The surface covered by this nanobody was a stretch of helices and adjoining loops on a response regulatory domain-containing protein, where hydrophobic side chains lay close to acidic ones. The structures and binding effects described here were inferred by computation, not observed in experiments.

Target sequence: MDHVDHVMIVDDDREIRALAGNFLKKNGLAVTLAADGRQMRSLLESLSVDLIVLDIMMPGDDGLVLCRELRSGKPRRIPLLLLTARSDDMDRVIGLEMGADDYLVKPFSVIELLARLQALVRREPAGTTRLS

Starting nanobody: QVQLVETGGGLVQAGGSLRLSCVASGGTFSIIAMGWFRQAPGKERDFVAGIIWSSGKTYYQDSVKGRFTISRDNAKNTVYLQMNSLKPEDTAVYYCKAILTYSSEPDKLARVWGRGTLVTVSS

Computed backbone of the complex, before any changes:
């Protein structure tokens, strides 16, 4: 029985959540949607996820603050892909410096989103050898 | 309340140079990063250059690499943009942006914009 990679998408835009979520599900991923940081925190208390897609530019919940939260004090580091509004935005740069693993600029292709997520899933942590 | 004040804009001939300054002041805060954006008439505001305050690490839009240099003076809460080999397409209003934390709310990030300074590059 193969593991199904589980992605959480954190974005306040319902259309982005629906479009990206539906596409990723059709491509063999389990998907959980969060509209804001409160939902993200609540869901992470009860769910195990393999990747997080996080919109930096959410009203009310600062995505950089959430990124800092996800990278502080945790024994396990969930791969993190940032969604940004513009190429070369300072927020993207700060997010990468805080430890985000990759980024994608809006508007984006769902095909490119999938490809970047698959690349993050295939990455081996430093010092880990793939064994059975 | 933090305010950002840009200076150094003006009119310059193509091939010339300008140096922009931006001072952050007002209250007690810690700067995480500062940078420069620009907006030409009828266009979206675009990132130009940024600097991470603690490390001094710099980032540039590809079109300005090698021509523009961002730097900072920590003691003065000031960021600079040295603009060399200016071209007419560099004409824009240049905005300073800061990402910072207020000492009273260290778990929140503030994003503050300056009012902008006009740079005109004539051919």
């Amino acid at each position: 029985m193969d593991h199904v990679d589980h992605v959480m998408i954190v974005d306040d835009d319902r259309e982005i959540r629906a479009l990206a979520g539906n596409f990723l599900k059709k491509n063999g991923l389990a998907v959980t949607l969060a509209a804001d940081g409160r939902q993200m925190r609540s869901l992470l208390e009860s769910l195990s996820v393999d990747l997080i897609v996080l919109d930096i530019m959410m009203p009310g919940d600062d995505g950089l603050v959430l990124c800092r939260e996800l990278r502080s004090g945790k024994p396990r580091r969930i791969p993190l892909l940032l969604l940004t509004a513009r190429s070369d935005d300072m927020d993207r740069v700060i997010g990468l410096e805080m430890g985000a693993d990759d980024y994608l600029v809006k508007p984006f292709s769902v095909i490119e989103l999938l490809a970047r997520l698959q690349a993050l899933v295939r990455r081996e942590p430093a010092g880990t050898t793939r064994l059975s | 309340q933090v305010q950002l004040v840009e200076t150094g804009g003006g009119l310059v001939q193509a091939g010339g140079s300008l140096r922009l300054s931006c001072v952050a002041s007002g209250g007690t805060f810690s700067i995480i990063a500062m940078g420069w954006f620009r907006q030409a008439p009828g266009k979206e505001r675009d990132f130009v250059a940024g600097i991470i305050w603690s490390s001094g690490k710099t980032y540039y839009q590809d079109s300005v690499k090698g021509r523009f240099t961002i730097s900072r003076d920590n003691a003065k809460n000031t960021v600079y943009l040295q603009m060399n080999s200016l071209k007419p397409e560099d004409t824009a209003v240049y905005y300073c942006k800061a990402i910072l934390t207020y000492s009273s709310e260290p778990d929140k990030l503030a994003r503050v914009w300056g009012r902008g300074t006009l740079v005109t590059v004539s051919s």

Residues are numbered sequentially along each chain, not by an antibody scheme. At the start, the nanobody's I32, A33, F37, F47 and I99 covered the target's helical M90 and I94. CDR2 met target V93 and E97, while CDR3 reached target D62, L64, V65 and D91. Each mutant was built on, and compared with, the best design so far, called the working design.

G35A+R111D was predicted to destabilize the complex severely, and no reliable binding mode emerged. G35 in CDR1 had grazed target M90, and R111 in CDR3 had formed salt bridges with target D62 and D91. An aspartate would probably repel those acids, though the added methyl at 35 could also have contributed.

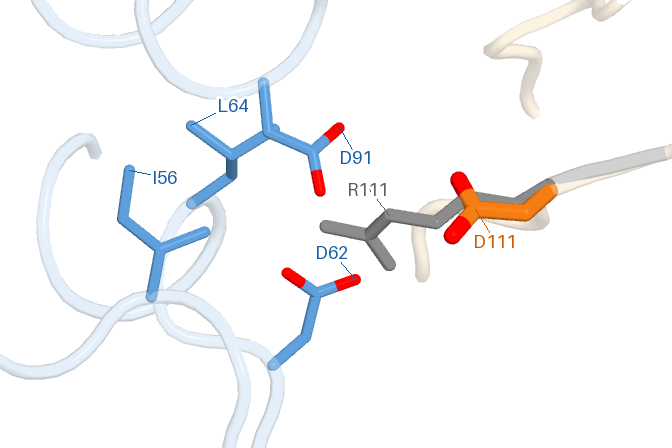
R111D overlaid on the earlier pose near target D62 and D91, with the old side chain gray, the new one orange and target residues blue. The close-ups each come from a single predicted structure, whose polar contacts are dashed; some don't hold up in repeat predictions, and the text doesn't count them.

With I32W, the modelled interface improved. In CDR1, isoleucine had contacted only target I94, whereas tryptophan also reached R68 and M98. Its broad ring plausibly covered more of the hydrophobic surface between the helices. This mutant became the working design.

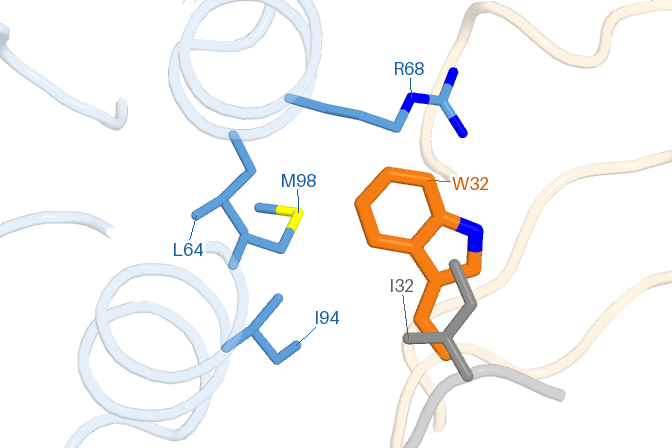
I32W beside target L64, R68, I94 and M98.

S55K+Y59K, both in CDR2, was predicted to bind worse and was dropped. S55 had lacked a lasting contact, and its replacement only brushed target E97. Y59 had rested against target M90 and V93, while K59 kept just V93. Although binder K97 gained a salt bridge with target D88, the added lysines found no firm acidic partners, which may explain the setback.

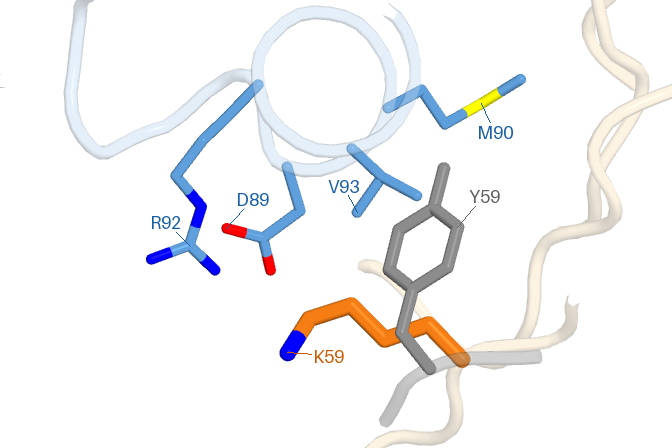
Y59K among target D89, M90, R92 and V93.

D107R was predicted to stabilize the complex. This CDR3 aspartate had paired with target R68. Arginine instead formed salt bridges with target D61 and E69, lay against D61 and made a backbone-to-backbone hydrogen bond with D62. These gains apparently outweighed the lost pairing and the nearby positive charge of target R41. The working design now carried I32W+D107R.

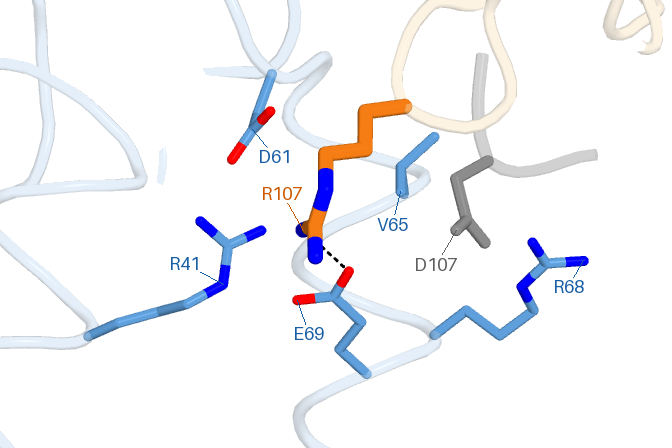
D107R with target R41, D61, R68 and E69.

I52V left predicted binding about the same. The shorter CDR2 side chain lost contact with target I94 but kept E97, suggesting that its reach to I94 mattered little. Isoleucine stayed.

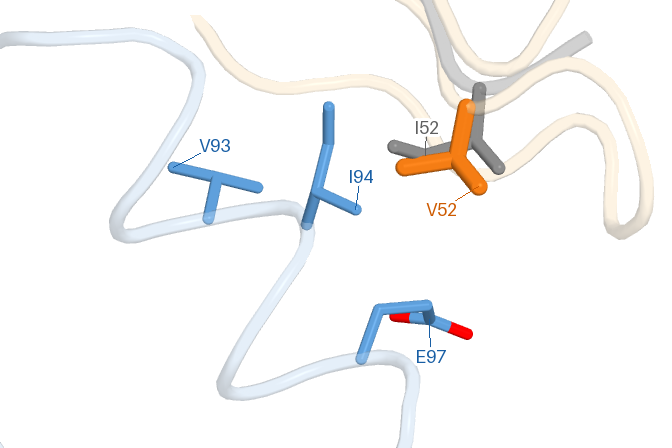
I52V near target V93, I94 and E97.

I99H+L109D was expected to hurt badly, leaving the nanobody without a dependable placement. In CDR3, I99 had covered target M90 and I94, and L109 had lain against target D62, L64 and V65. Both mutations put polar groups on hydrophobic surface, and D109 would also sit near the acidic D62. Either could have been responsible.

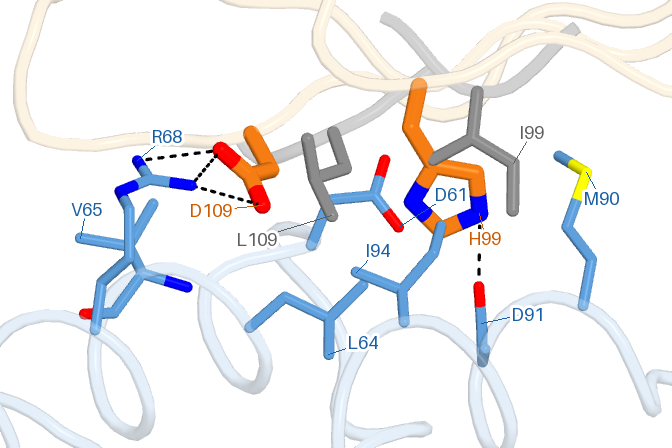
I99H+L109D with target L64, V65, M90 and I94.

The modelled interface deteriorated sharply with L109V+R111F. Valine kept only target L64 from among leucine's partners. R111 had contacted target M57 and paired with D62 and D91, but phenylalanine merely lay against D91. Binder A33 also lost target I94. A new salt bridge from binder K97 to target D91 apparently could not offset these combined losses.

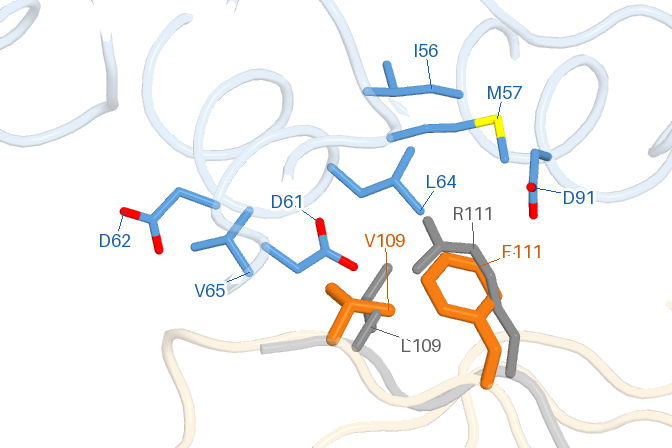
L109V+R111F with target M57, D62, L64, V65 and D91.

R107N+R111I was predicted to bind far worse, with no trustworthy arrangement of the two proteins. Position 107 had paired with target D61 and E69, and position 111 with D62 and D91. Neither replacement could form a salt bridge, so CDR3 presumably lost much of its attraction to the acidic patch.

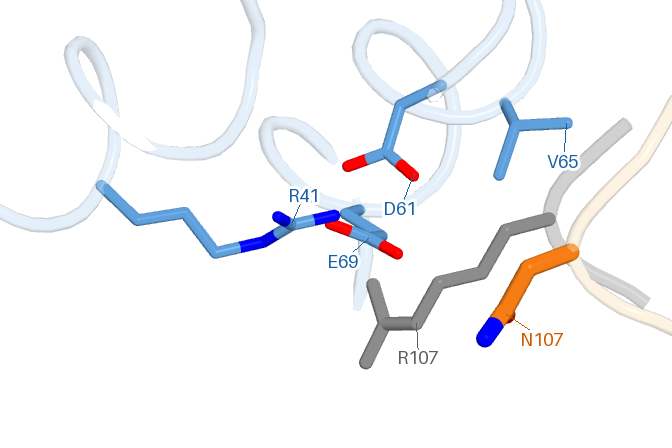
R107N overlaid on the earlier pose near target R41, D61, V65 and E69.

R111L alone was predicted to destabilize the complex greatly, and again the model could not place the nanobody with confidence. Leucine might suit target M57, but it offered no charge to D62 or D91. Losing this one arginine was therefore enough to undo the predicted complex.

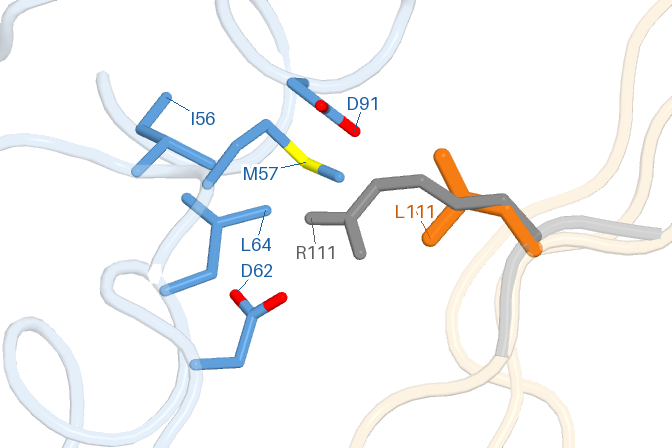
R111L overlaid on the earlier pose near target M57, D62 and D91.

A33M+L100I was expected to help. In CDR1, alanine had touched only target I94, while the longer, flexible methionine spread across M90, V93 and I94. Position 100 in CDR3 made no consistent target contact with either side chain. Fuller hydrophobic coverage was the likelier explanation, but the mutations were never separated. Both joined the working design.

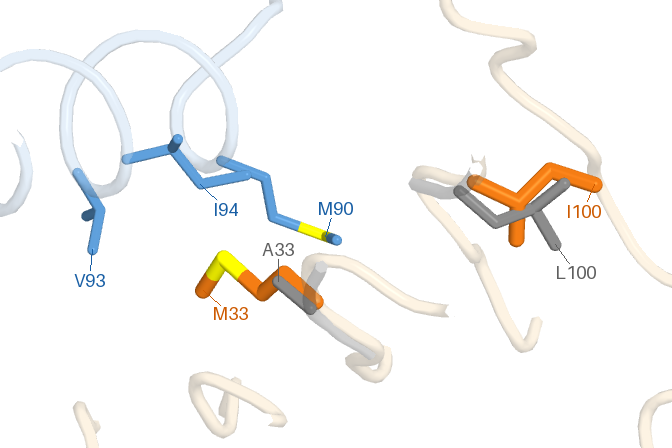
A33M+L100I with target M90, V93 and I94.

G35S was predicted to bind much worse. Glycine had scarcely reached target M90, whereas serine sat against it, so more contact was no benefit here. One reading is that the missing side chain of glycine left room that M90 needed.

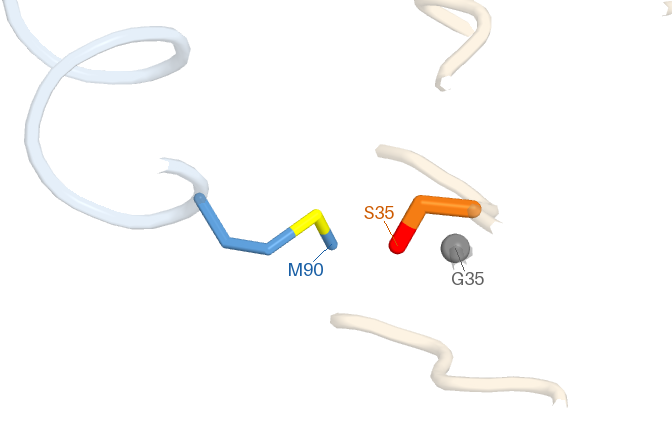
G35S beside target M90.

With R111N, the modelled interface deteriorated greatly. Asparagine lost target M57 and the salt bridges to D62 and D91, retaining only a faint contact with D91. Binder F37 gained contact with target D88, binder R107 reached target V65, and binder K97 paired with target D91, all without rescuing the prediction. Polarity alone seemed no substitute for arginine's length and charge.

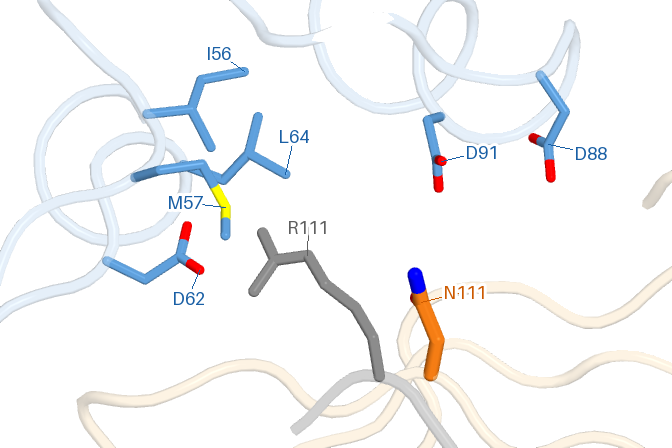
R111N with target M57, D62, D88 and D91.

S103P+E105R made no appreciable difference to predicted binding and was not kept. Neither CDR3 position had a persistent target contact before or after, although binder K108 lost its contact with target G60. Positive charge seemed to offer little without an acid within reach.

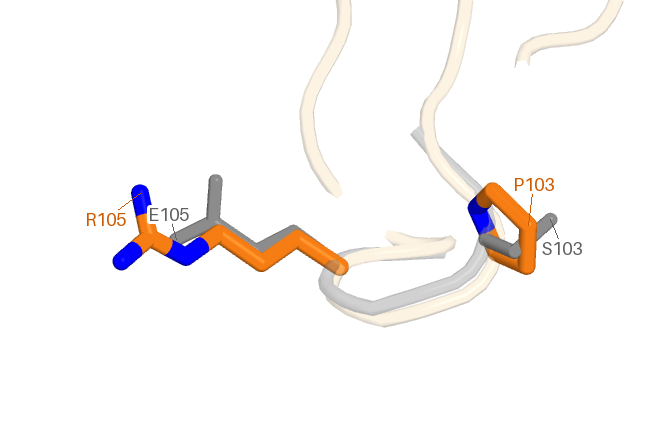
S103P+E105R, with no target residue close enough to be drawn.

I99P was predicted to be roughly neutral. Proline, also nonpolar, preserved the contacts with target M90 and I94. Further along CDR3, K108 lost target G60 and L109 lost target V65, apparently at little cost. The working design kept isoleucine.

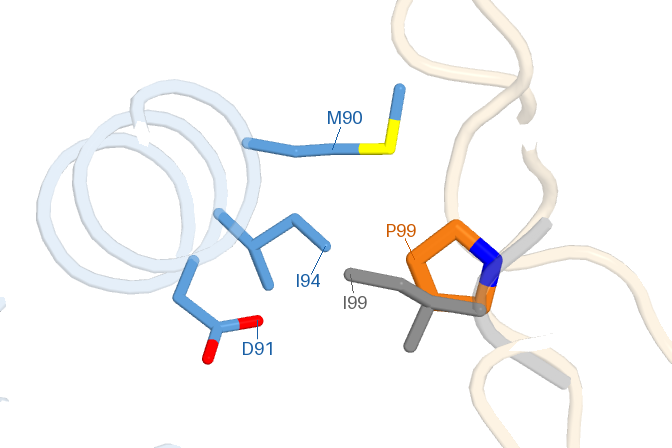
I99P near target M90, D91 and I94.

G35N was expected to hurt severely. Asparagine pressed against target M90, which glycine had only skimmed. Meanwhile, binder M33 lost target V93, F47 lost target D89, and K97 lost target M90. As with serine, a polar side chain in this tight spot probably disturbed the surrounding fit.

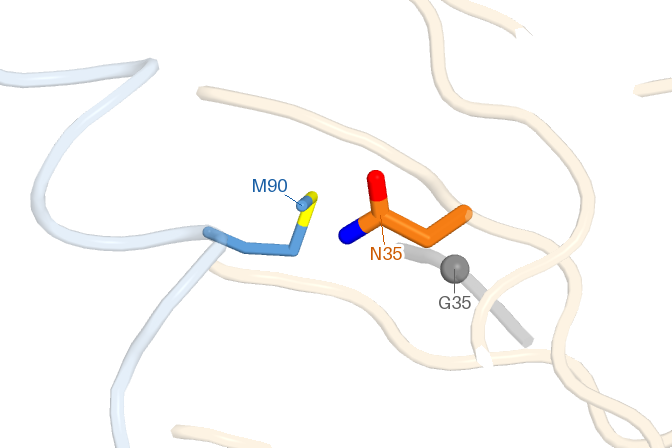
G35N beside target M90.

W32D was predicted to destabilize the complex. In the working design, tryptophan spanned target L64, V65, R68, I94 and M98, and aspartate exchanged all that for a salt bridge with R68. Binder R107 also lost its close fit against target D61 and its backbone hydrogen bond to D62, and K108 lost target G60. Broad nonpolar coverage appeared to be worth more here than an ion pair.

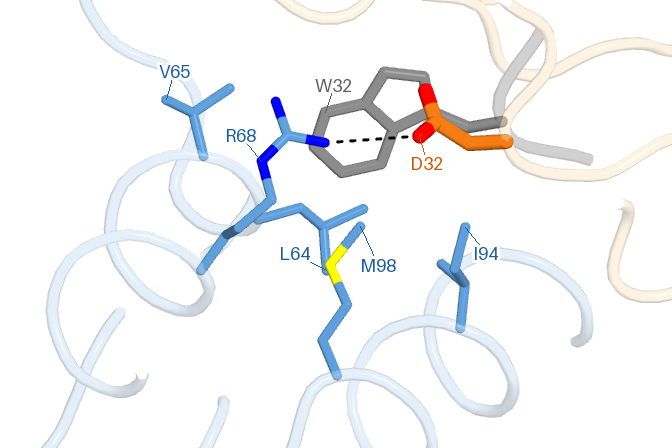
W32D among target L64, V65, R68, I94 and M98.

Predicted binding hardly changed with Y59S. Tyrosine had rested on target V93 and hydrogen-bonded to E97, while serine only brushed V93, and binder I99 lost target I94. The contacts did not explain this tolerance. It did suggest that the earlier S55K+Y59K result owed more to the lysines than to losing the ring. Y59 was retained.

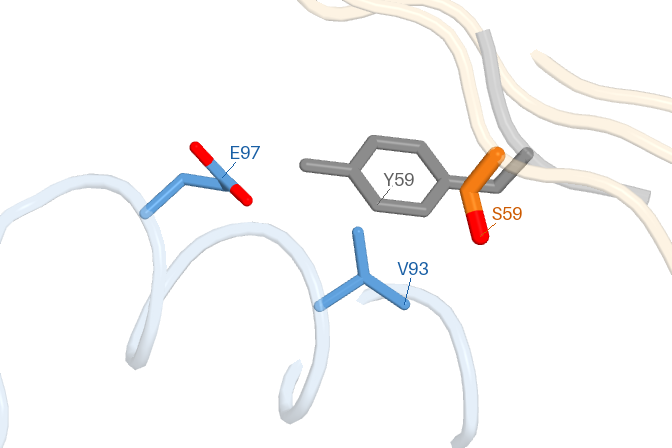
Y59S near target V93 and E97.

S103P+K108R left the modelled interface about as good as before and was not adopted. Position 103 stayed clear of the target, and arginine at 108 only grazed target G60, which lysine had lain against. That contact again seemed dispensable.

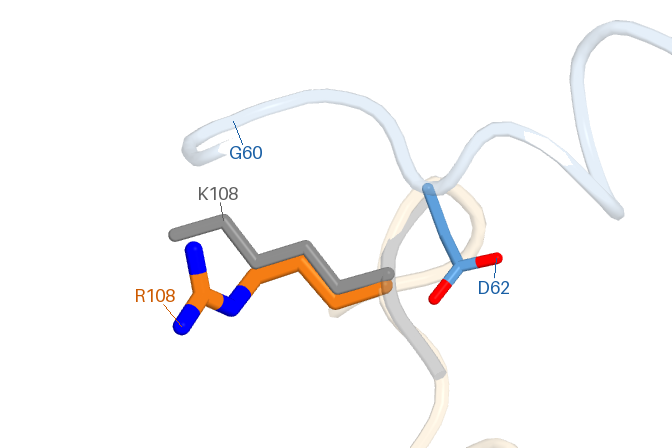
K108R near target G60 and D62.

The best design overall carried I32W+A33M+L100I+D107R. It was predicted to bind far better than the starting nanobody, with moderate confidence in its modelled interface.

Final nanobody: QVQLVETGGGLVQAGGSLRLSCVASGGTFSIWMMGWFRQAPGKERDFVAGIIWSSGKTYYQDSVKGRFTISRDNAKNTVYLQMNSLKPEDTAVYYCKAIITYSSEPRKLARVWGRGTLVTVSS

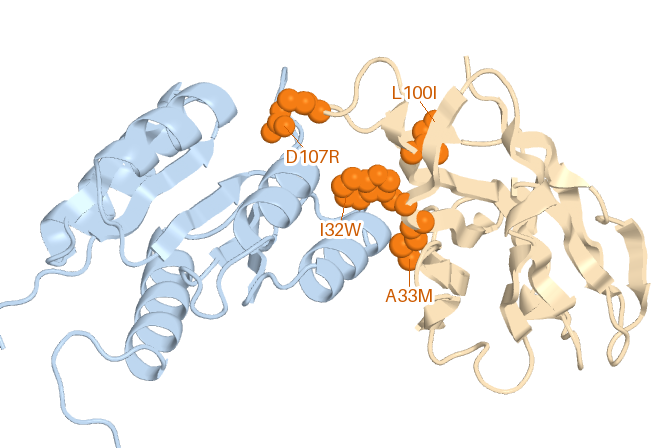
The final complex, with the target pale blue, the nanobody pale orange and the side chains that differ from the start as orange spheres.

The predictions favored a binder that covered the target's hydrophobic helices and met the adjacent acids with arginines. On the hydrophobic side, they favored a large aromatic at binder position 32, spanning target L64, V65, I94 and M98, and probably methionine at 33, over target M90, V93 and I94. Nonpolar residues at 99 and 109 completed that cover, though 109 was never changed alone. Binder F37 and F47 against target M90, and the salt bridge from K57 to target E97, went untested. On the acidic side, arginine at 107 suited target D61 and E69, and arginine at 111, facing D62 and D91, was predicted to be far better than every replacement tried.

The predictions argued against removing R111, replacing the glycine at 35 beside target M90, trading W32 for a charge, or adding lysines at 55 and 59 together. Binder positions 52, 103, 105 and 108 tolerated the substitutions tried, as did 59 with serine and 99 with proline, but none offered a predicted gain.